User: The target is a lipocalin-like domain-containing protein from Flavobacterium.

Target sequence: MKKIVRILGVTLSLIVLASCSKDDDNNPDTGVTESNLKGTYAYTSVSVQEAVDLNGDGVKNNDLKKEGYKICTLDNLIEITEKNYSFVLQGTQCSSSETPIVFTYKLDKDKKTITLLLDGQNAGELTNIEFFDFNGTKTYQYQSYDADLKQNVVYGMTATK

Starting binder: MNLVEEAIEELEELLESDDLDDEDREAVREAIELLRKVDPDSVSWSSPNAKIFLIVTIVDLIAEIIAEAASGGDPKEKRKQLRSFIDGLRYLVN

Computed backbone of the complex, before any changes:
């Protein structure tokens, strides 16, 4: 019986915590998490800081789609599940024997980095990950270094609905 | 030559296309208006943000809408995405 009087102070604290928990569960910046990233995506932007001429037309572009950069790879979809980061083949084939690539992955939320794993070995890193929701259109952006271009490539992905 | 100035120049060139309908022309003019409000120094390549995504994607979508319309297609889904991204750009510059 004497415990009940002191429980009132705990009850007030619990009400405040419960309200904060519900607001925090609906994170306003929709952070970089597996839950937010799950889905199927298409490449909708591919860009670089230092403009390049890859198609030999004498014009340098920051937008690599104008340069024909990796078209047969970039017309595929990306499927992200709890455990897998997968390239789903569609459109133009890079070769007649091309097969889907299924990576496992690890997300480091603090560094905003995905490490892709193939047979348990590092197969690449996606860095500077950002997640954006444009009026219900889920998107994410990441970087990956291209040794041939000697710079990071910035990829933008849009959820297919 | 910065990403914003290049995007504006390209959109102004795309406005010359005969394959834009009136609604698409107004969307392109809206995109140009918004891009003129973007501070080029706010576009960060070392810590990329939504501005790089929106600038590149809006220009590419408009070009794709023109190409599909010119070939007799119906770019309905691309127009829907374009509206989402233009609205996103408006939010970021206001």

Advisor: All structures and binding changes here come from computation on predicted interfaces, not from measurement.

User: Ser84, in the binder's fourth helix, grazes target Phe134 and Thr137. What's the likely effect of Ser84→Trp?

Advisor: Likely a large loss in binding. No reliable complex is predicted, perhaps because the indole is too bulky here.

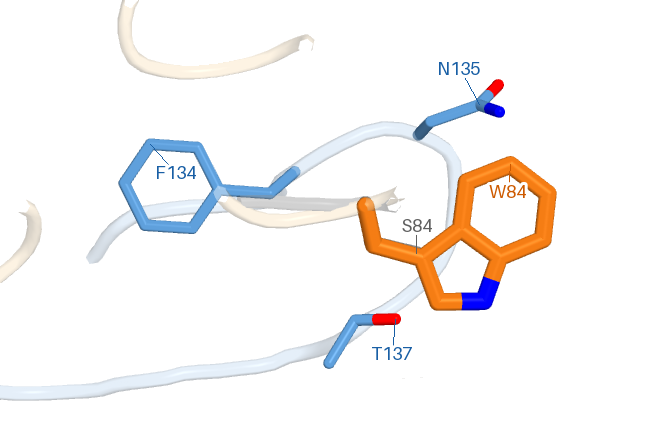
Ser84→Trp overlaid on the template's pose, with the old side chain gray, the new one orange, and target Phe134, Asn135 and Thr137 blue. Throughout, dashed lines are the polar contacts of just the one model drawn; a bond that most other predictions lack is treated as absent in the text.

User: Binder Thr57, in the third helix, hydrogen-bonds to the backbone of target Thr44. Does binding rise after Thr57→Leu?

Advisor: No, it's predicted to fall sharply, with no dependable placement of the binder. Leucine lacks the hydroxyl that probably secures this spot.

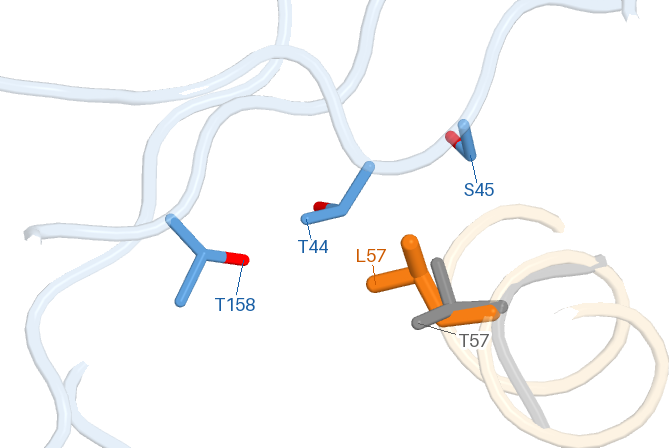
Thr57→Leu on the template's pose, near target Thr44, Ser45 and Thr158.

User: Binder Ala50, in the same helix, rests against target Phe132. With Ala50→Lys, is binding predicted to drop?

Advisor: Yes, it's predicted to drop. Lysine still meets Phe132, but the binder moves and its Trp45 leaves target Val48, Gln49 and Val154. A long, charged side chain seems to fit poorly beside this ring.

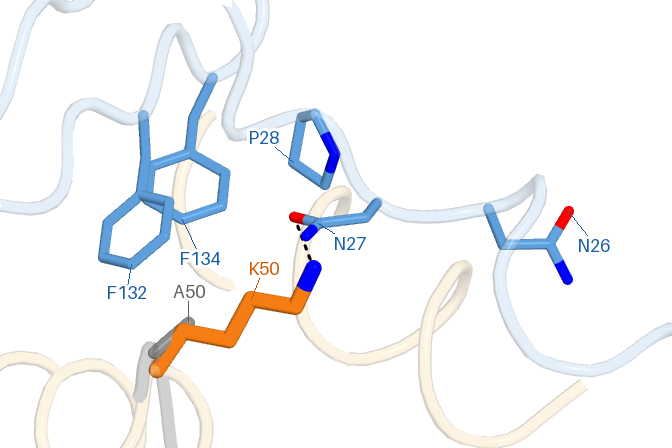
Ala50→Lys near target Pro28, Phe132 and Phe134.

User: Binder Phe53, also in the third helix, contacts target Phe134, Thr139 and Gly156, with a backbone hydrogen bond involving Gln141. What's the likely effect of Phe53→Gln?

Advisor: Likely a large loss, and the docking becomes uncertain. A flexible amide presumably cannot cover these strands as a flat, nonpolar ring does.

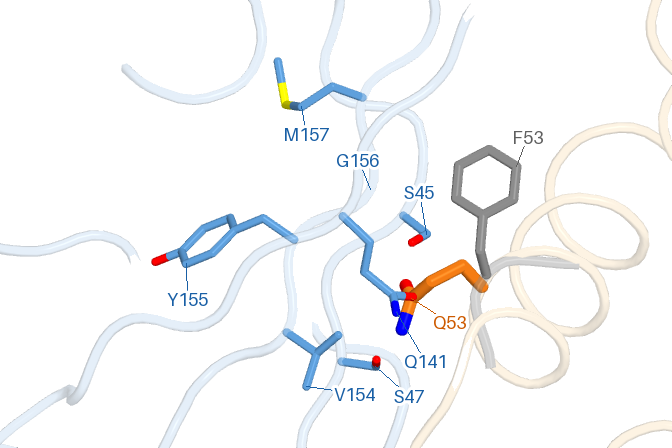
Phe53→Gln on the template's pose, near target Gln141, Val154 and Gly156.

User: Glu10, in the binder's first helix, forms a salt bridge with target Lys66. Determine whether binding rises after Glu10→Leu.

Advisor: No, predicted binding falls steeply. Leucine finds no lasting partner, the binder shifts, and its Trp45 loses most of its original neighbors. The charge pair may help hold the orientation.

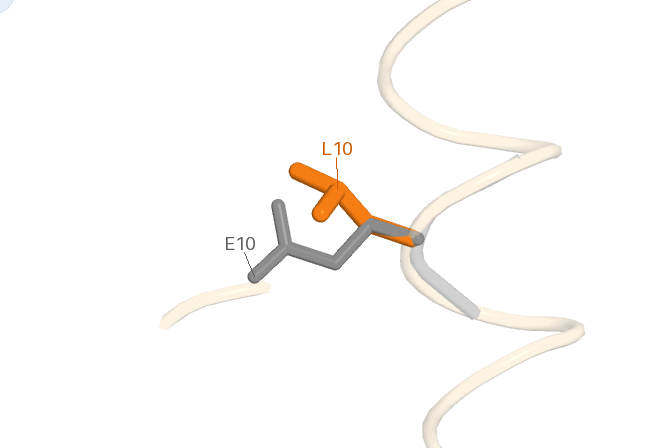
Glu10→Leu with the old binder overlaid on the new pose and no target residue close enough to draw.

User: Assume Ser84→Asn replaces the binder serine that skims target Phe134 and Thr137. Is binding predicted to drop?

Advisor: No, it's predicted to rise, and this design becomes the template. Asparagine lies against target Phe134 and hydrogen-bonds to Asn135 and Thr137. A compact amide apparently reaches polar partners without tryptophan's bulk.

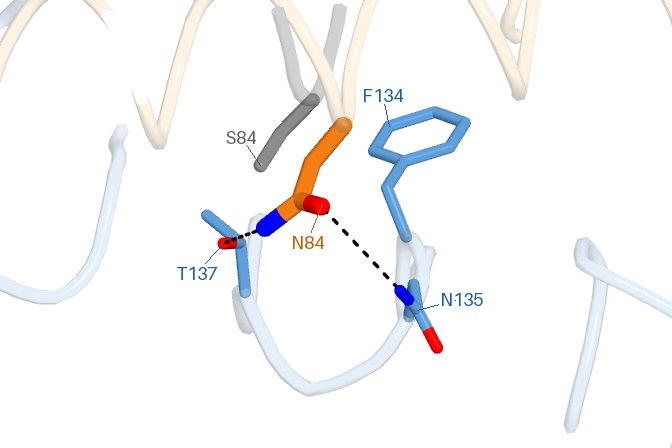
Ser84→Asn beside target Phe134, Asn135 and Thr137.

User: In the binder's third helix, Asp60 sits near target Asp63, and Glu64 forms a salt bridge with target Lys65. What's the likely effect of Asp60→Gly + Glu64→Asp?

Advisor: Likely a gain, and both carry forward into the template. Neither new residue keeps a stable target contact. Relieving repulsion between the aspartates may outweigh losing the salt bridge, but neither substitution is tested alone.

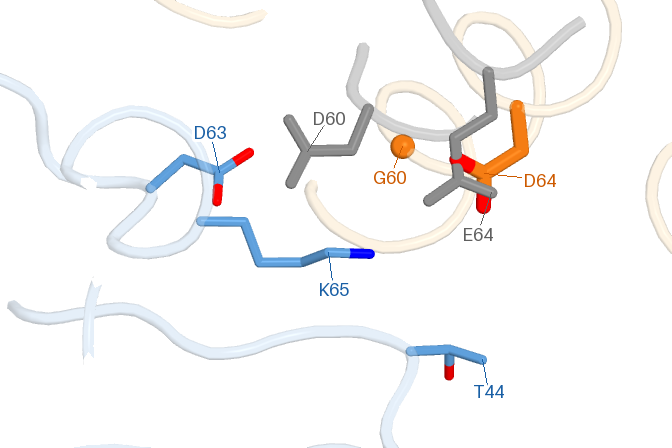
Asp60→Gly + Glu64→Asp near target Thr44, Asp63 and Lys65.

User: The binder's terminal Met1 brushes target Asn62, while Phe53 covers target Phe134, Thr139 and Gly156. Does binding rise after Met1→Phe + Phe53→Ala?

Advisor: No, it's predicted to fall heavily. The binder repositions, with Phe1 just reaching target Gln49 and Ala53 touching only Gln141. Given the glutamine result, the missing ring is the likelier cause, though the pair leaves that open.

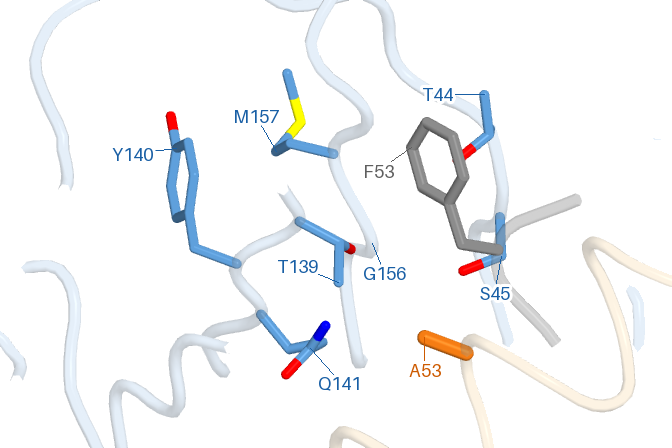
Phe53→Ala near target Thr139, Gln141 and Gly156.

User: Binder loop residue Asn49 has a backbone hydrogen bond with target Gln141, and nearby Leu54 leans on target Phe134. With Asn49→Phe + Leu54→Phe, is binding predicted to drop?

Advisor: Yes, a large drop is predicted. Phe49 spreads across target Asn128, Gln141, Tyr142, Gln143 and Val154, and Phe54 meets Phe132. But the binder moves, separating its Phe53 from target Phe134. Either ring might disturb the fit despite the added contacts.

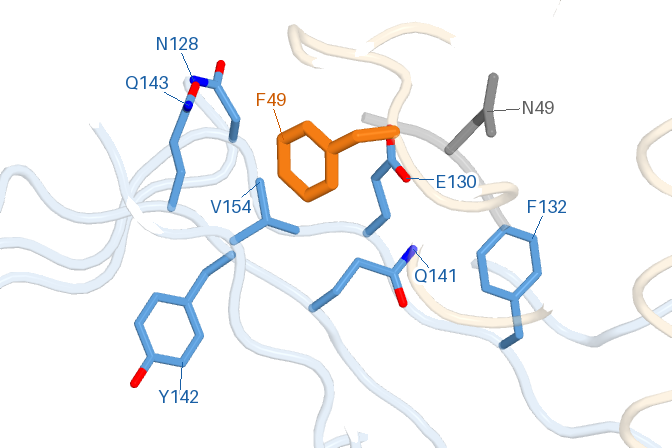
Asn49→Phe among target Asn128, Gln141, Tyr142, Gln143 and Val154.

User: Binder Glu10 lies against target Lys66 and pairs with its charge. What's the likely effect of Glu10→Asp?

Advisor: Likely a gain, making this the template. Aspartate keeps both interactions, and binder Pro48 regains contact with target Asn128. The shorter acid may seat the binder better, though the local contacts don't explain the gain.

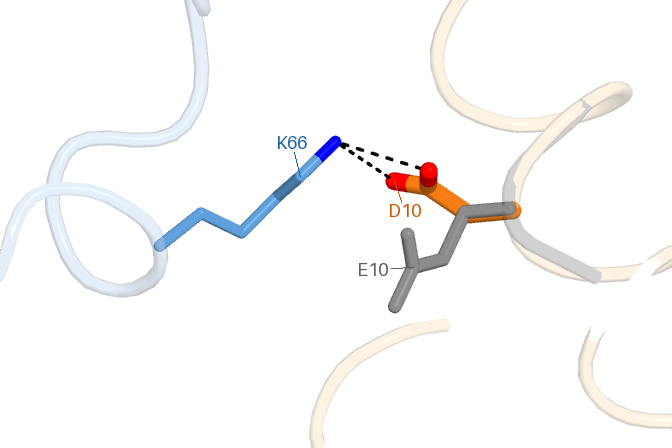
Glu10→Asp beside target Lys66.

User: Phe85, in the binder's fourth helix, nestles against target Phe134, Thr137, Thr139 and Thr158. Determine whether binding rises after Phe85→Met.

Advisor: No, a steep fall is predicted. Methionine retains only Phe134, and the binder shifts. A slender chain seems unable to span the threonines as the ring does.

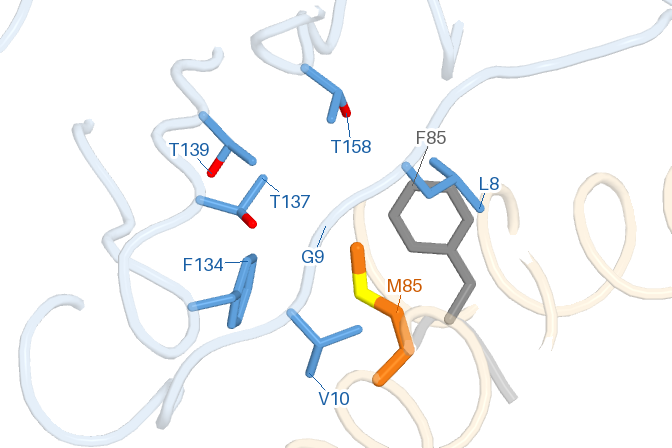
Phe85→Met near target Phe134, Thr137, Thr139 and Thr158.

User: Assume Asn49→Asp, where the binder has its backbone hydrogen bond with target Gln141. Is binding predicted to drop?

Advisor: Yes, it's predicted to drop sharply. That bond survives, but the binder moves and its Glu6 loses target Asn61 and Asn62. The added charge may be unwelcome, although the residue's own contacts don't show why.

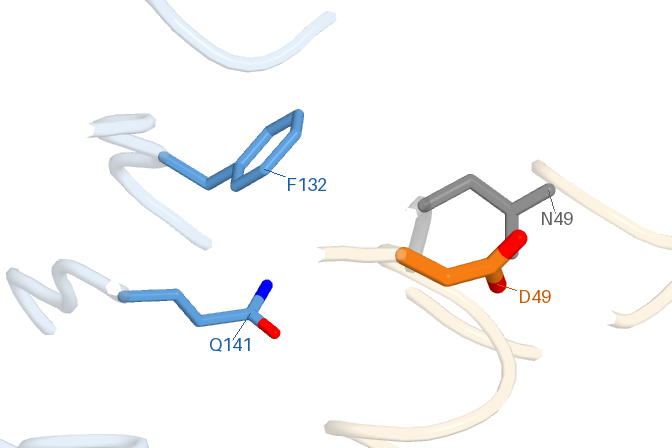
Asn49→Asp near target Phe132 and Gln141.

User: What's the likely effect of Phe85→Leu, at the binder ring contacting target Phe134 and the neighboring threonines?

Advisor: Likely a large loss. Leucine also reaches only Phe134, and binder Asn84 trades its packing against that ring for contacts with target Asn135. Hydrophobicity alone appears insufficient here.

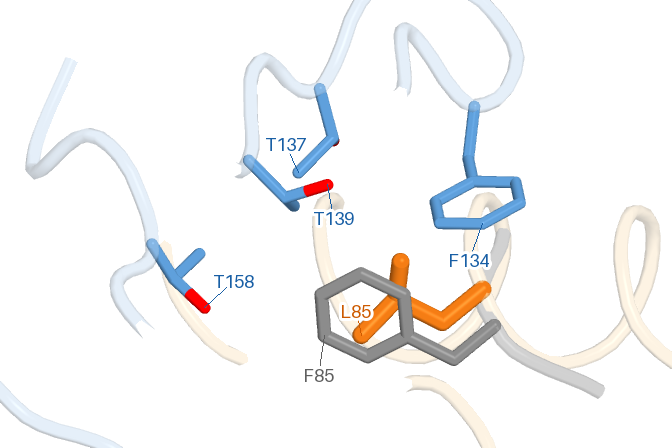
Phe85→Leu near target Phe134, Thr137, Thr139 and Thr158.

User: Binder Met1 lightly touches target Asn62, and Asn84 hydrogen-bonds to target Thr137 and the Phe134 backbone. Does binding rise after Met1→Ile + Asn84→Trp?

Advisor: No, it's predicted to fall greatly, with no trustworthy arrangement of the complex. Tryptophan alone at 84 has that effect in the starting binder, so it is the probable cause.

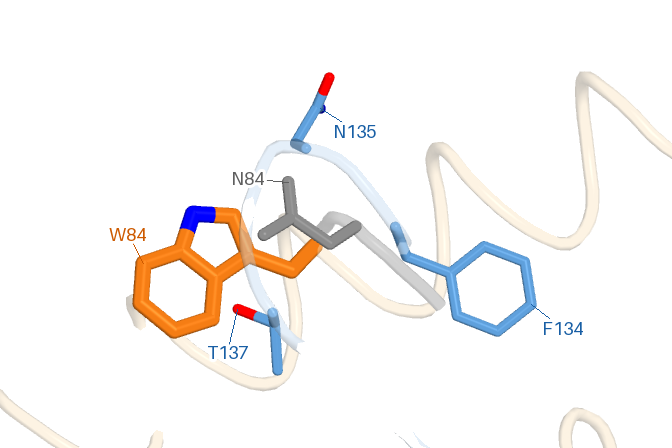
Asn84→Trp beside target Phe134, Asn135 and Thr137.

User: Binder Asp10 makes the salt bridge with target Lys66. With Asp10→Ala, is binding predicted to drop?

Advisor: Yes, it's predicted to drop. Alanine hardly reaches the lysine, and binder Pro48 loses target Asn128. As with leucine, the missing charge is a plausible reason.

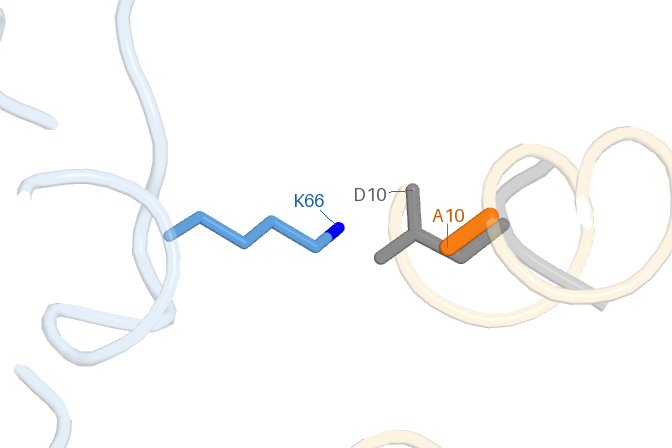
Asp10→Ala beside target Lys66.

User: Val56, in the binder's third helix, sits against target Ser45. What's the likely effect of Val56→Glu?

Advisor: Likely a large loss. Glutamate hydrogen-bonds to target Ser45 and touches Ser47, but brings its charge close to target Asp63, and the binder shifts. Repulsion probably outweighs the new bond.

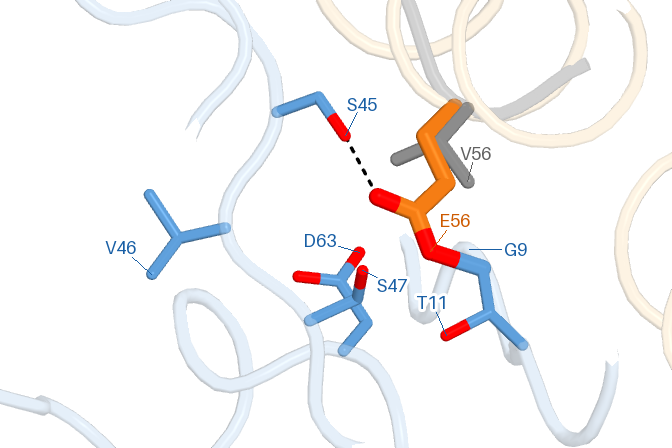
Val56→Glu with the old binder overlaid on the new pose, near target Ser45, Ser47 and Asp63.

User: Determine whether binding rises after Phe85→Gln, replacing the binder ring that spans target Phe134, Thr137, Thr139 and Thr158.

Advisor: No, predicted binding falls sharply, and no credible docking emerges. Glutamine lacks the ring's breadth, like methionine and leucine, and its polarity may add to the cost.

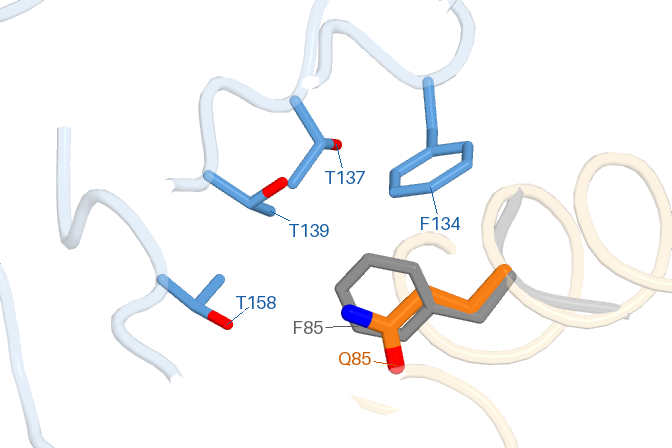
Phe85→Gln on the template's pose, near target Phe134, Thr137, Thr139 and Thr158.

User: Binder Asp10 pairs with target Lys66, and Asn84 bonds to target Thr137 and the Phe134 backbone. Assume Asp10→Val + Asn84→Ser. Is binding predicted to drop?

Advisor: Yes, a large drop is predicted. Valine only grazes Lys66, while serine still touches Phe134 and bonds to Thr137 but loses the backbone bond. Earlier designs favor both an acid at 10 and asparagine at 84, so both substitutions may contribute.

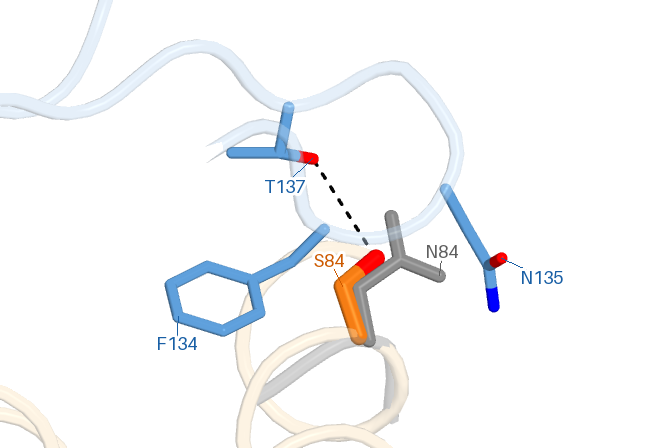
Asn84→Ser beside target Phe134, Asn135 and Thr137.

User: Which design is best overall?

Advisor: The template carrying Glu10→Asp + Asp60→Gly + Glu64→Asp + Ser84→Asn. It is predicted to bind far better than the starting binder, with a confidently modelled interface.

Final binder: MNLVEEAIEDLEELLESDDLDDEDREAVREAIELLRKVDPDSVSWSSPNAKIFLIVTIVGLIADIIAEAASGGDPKEKRKQLRNFIDGLRYLVN

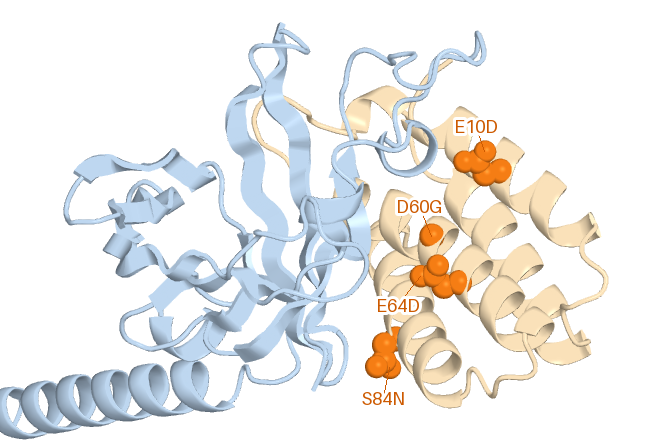
The final complex, with the target pale blue, the binder pale orange, and side chains that differ from the start as orange spheres.

User: What does this target want from a binder?

Advisor: The predictions favor phenylalanines at binder positions 53 and 85, covering the strands around target Phe134 and Thr139. Beside them, they favor small Ala50 against target Phe132, Thr57 bonding to the target Thr44 backbone, and Asn84 bonding around target Phe134 and Thr137. Position 10 does best with an acid facing target Lys66, preferably aspartate.

Binder Glu6 also pairs with that lysine, and binder Trp45 and Pro48 lie against target Val154, though none is tested by substitution. Leu54, against target Phe134, is changed only in a pair.

The predictions disfavor giving up either phenylalanine, tryptophan at 84, lysine at 50, and replacing Asn49 with aspartate. They also favor keeping acids away from target Asp63, as seen at binder position 56 and possibly 60.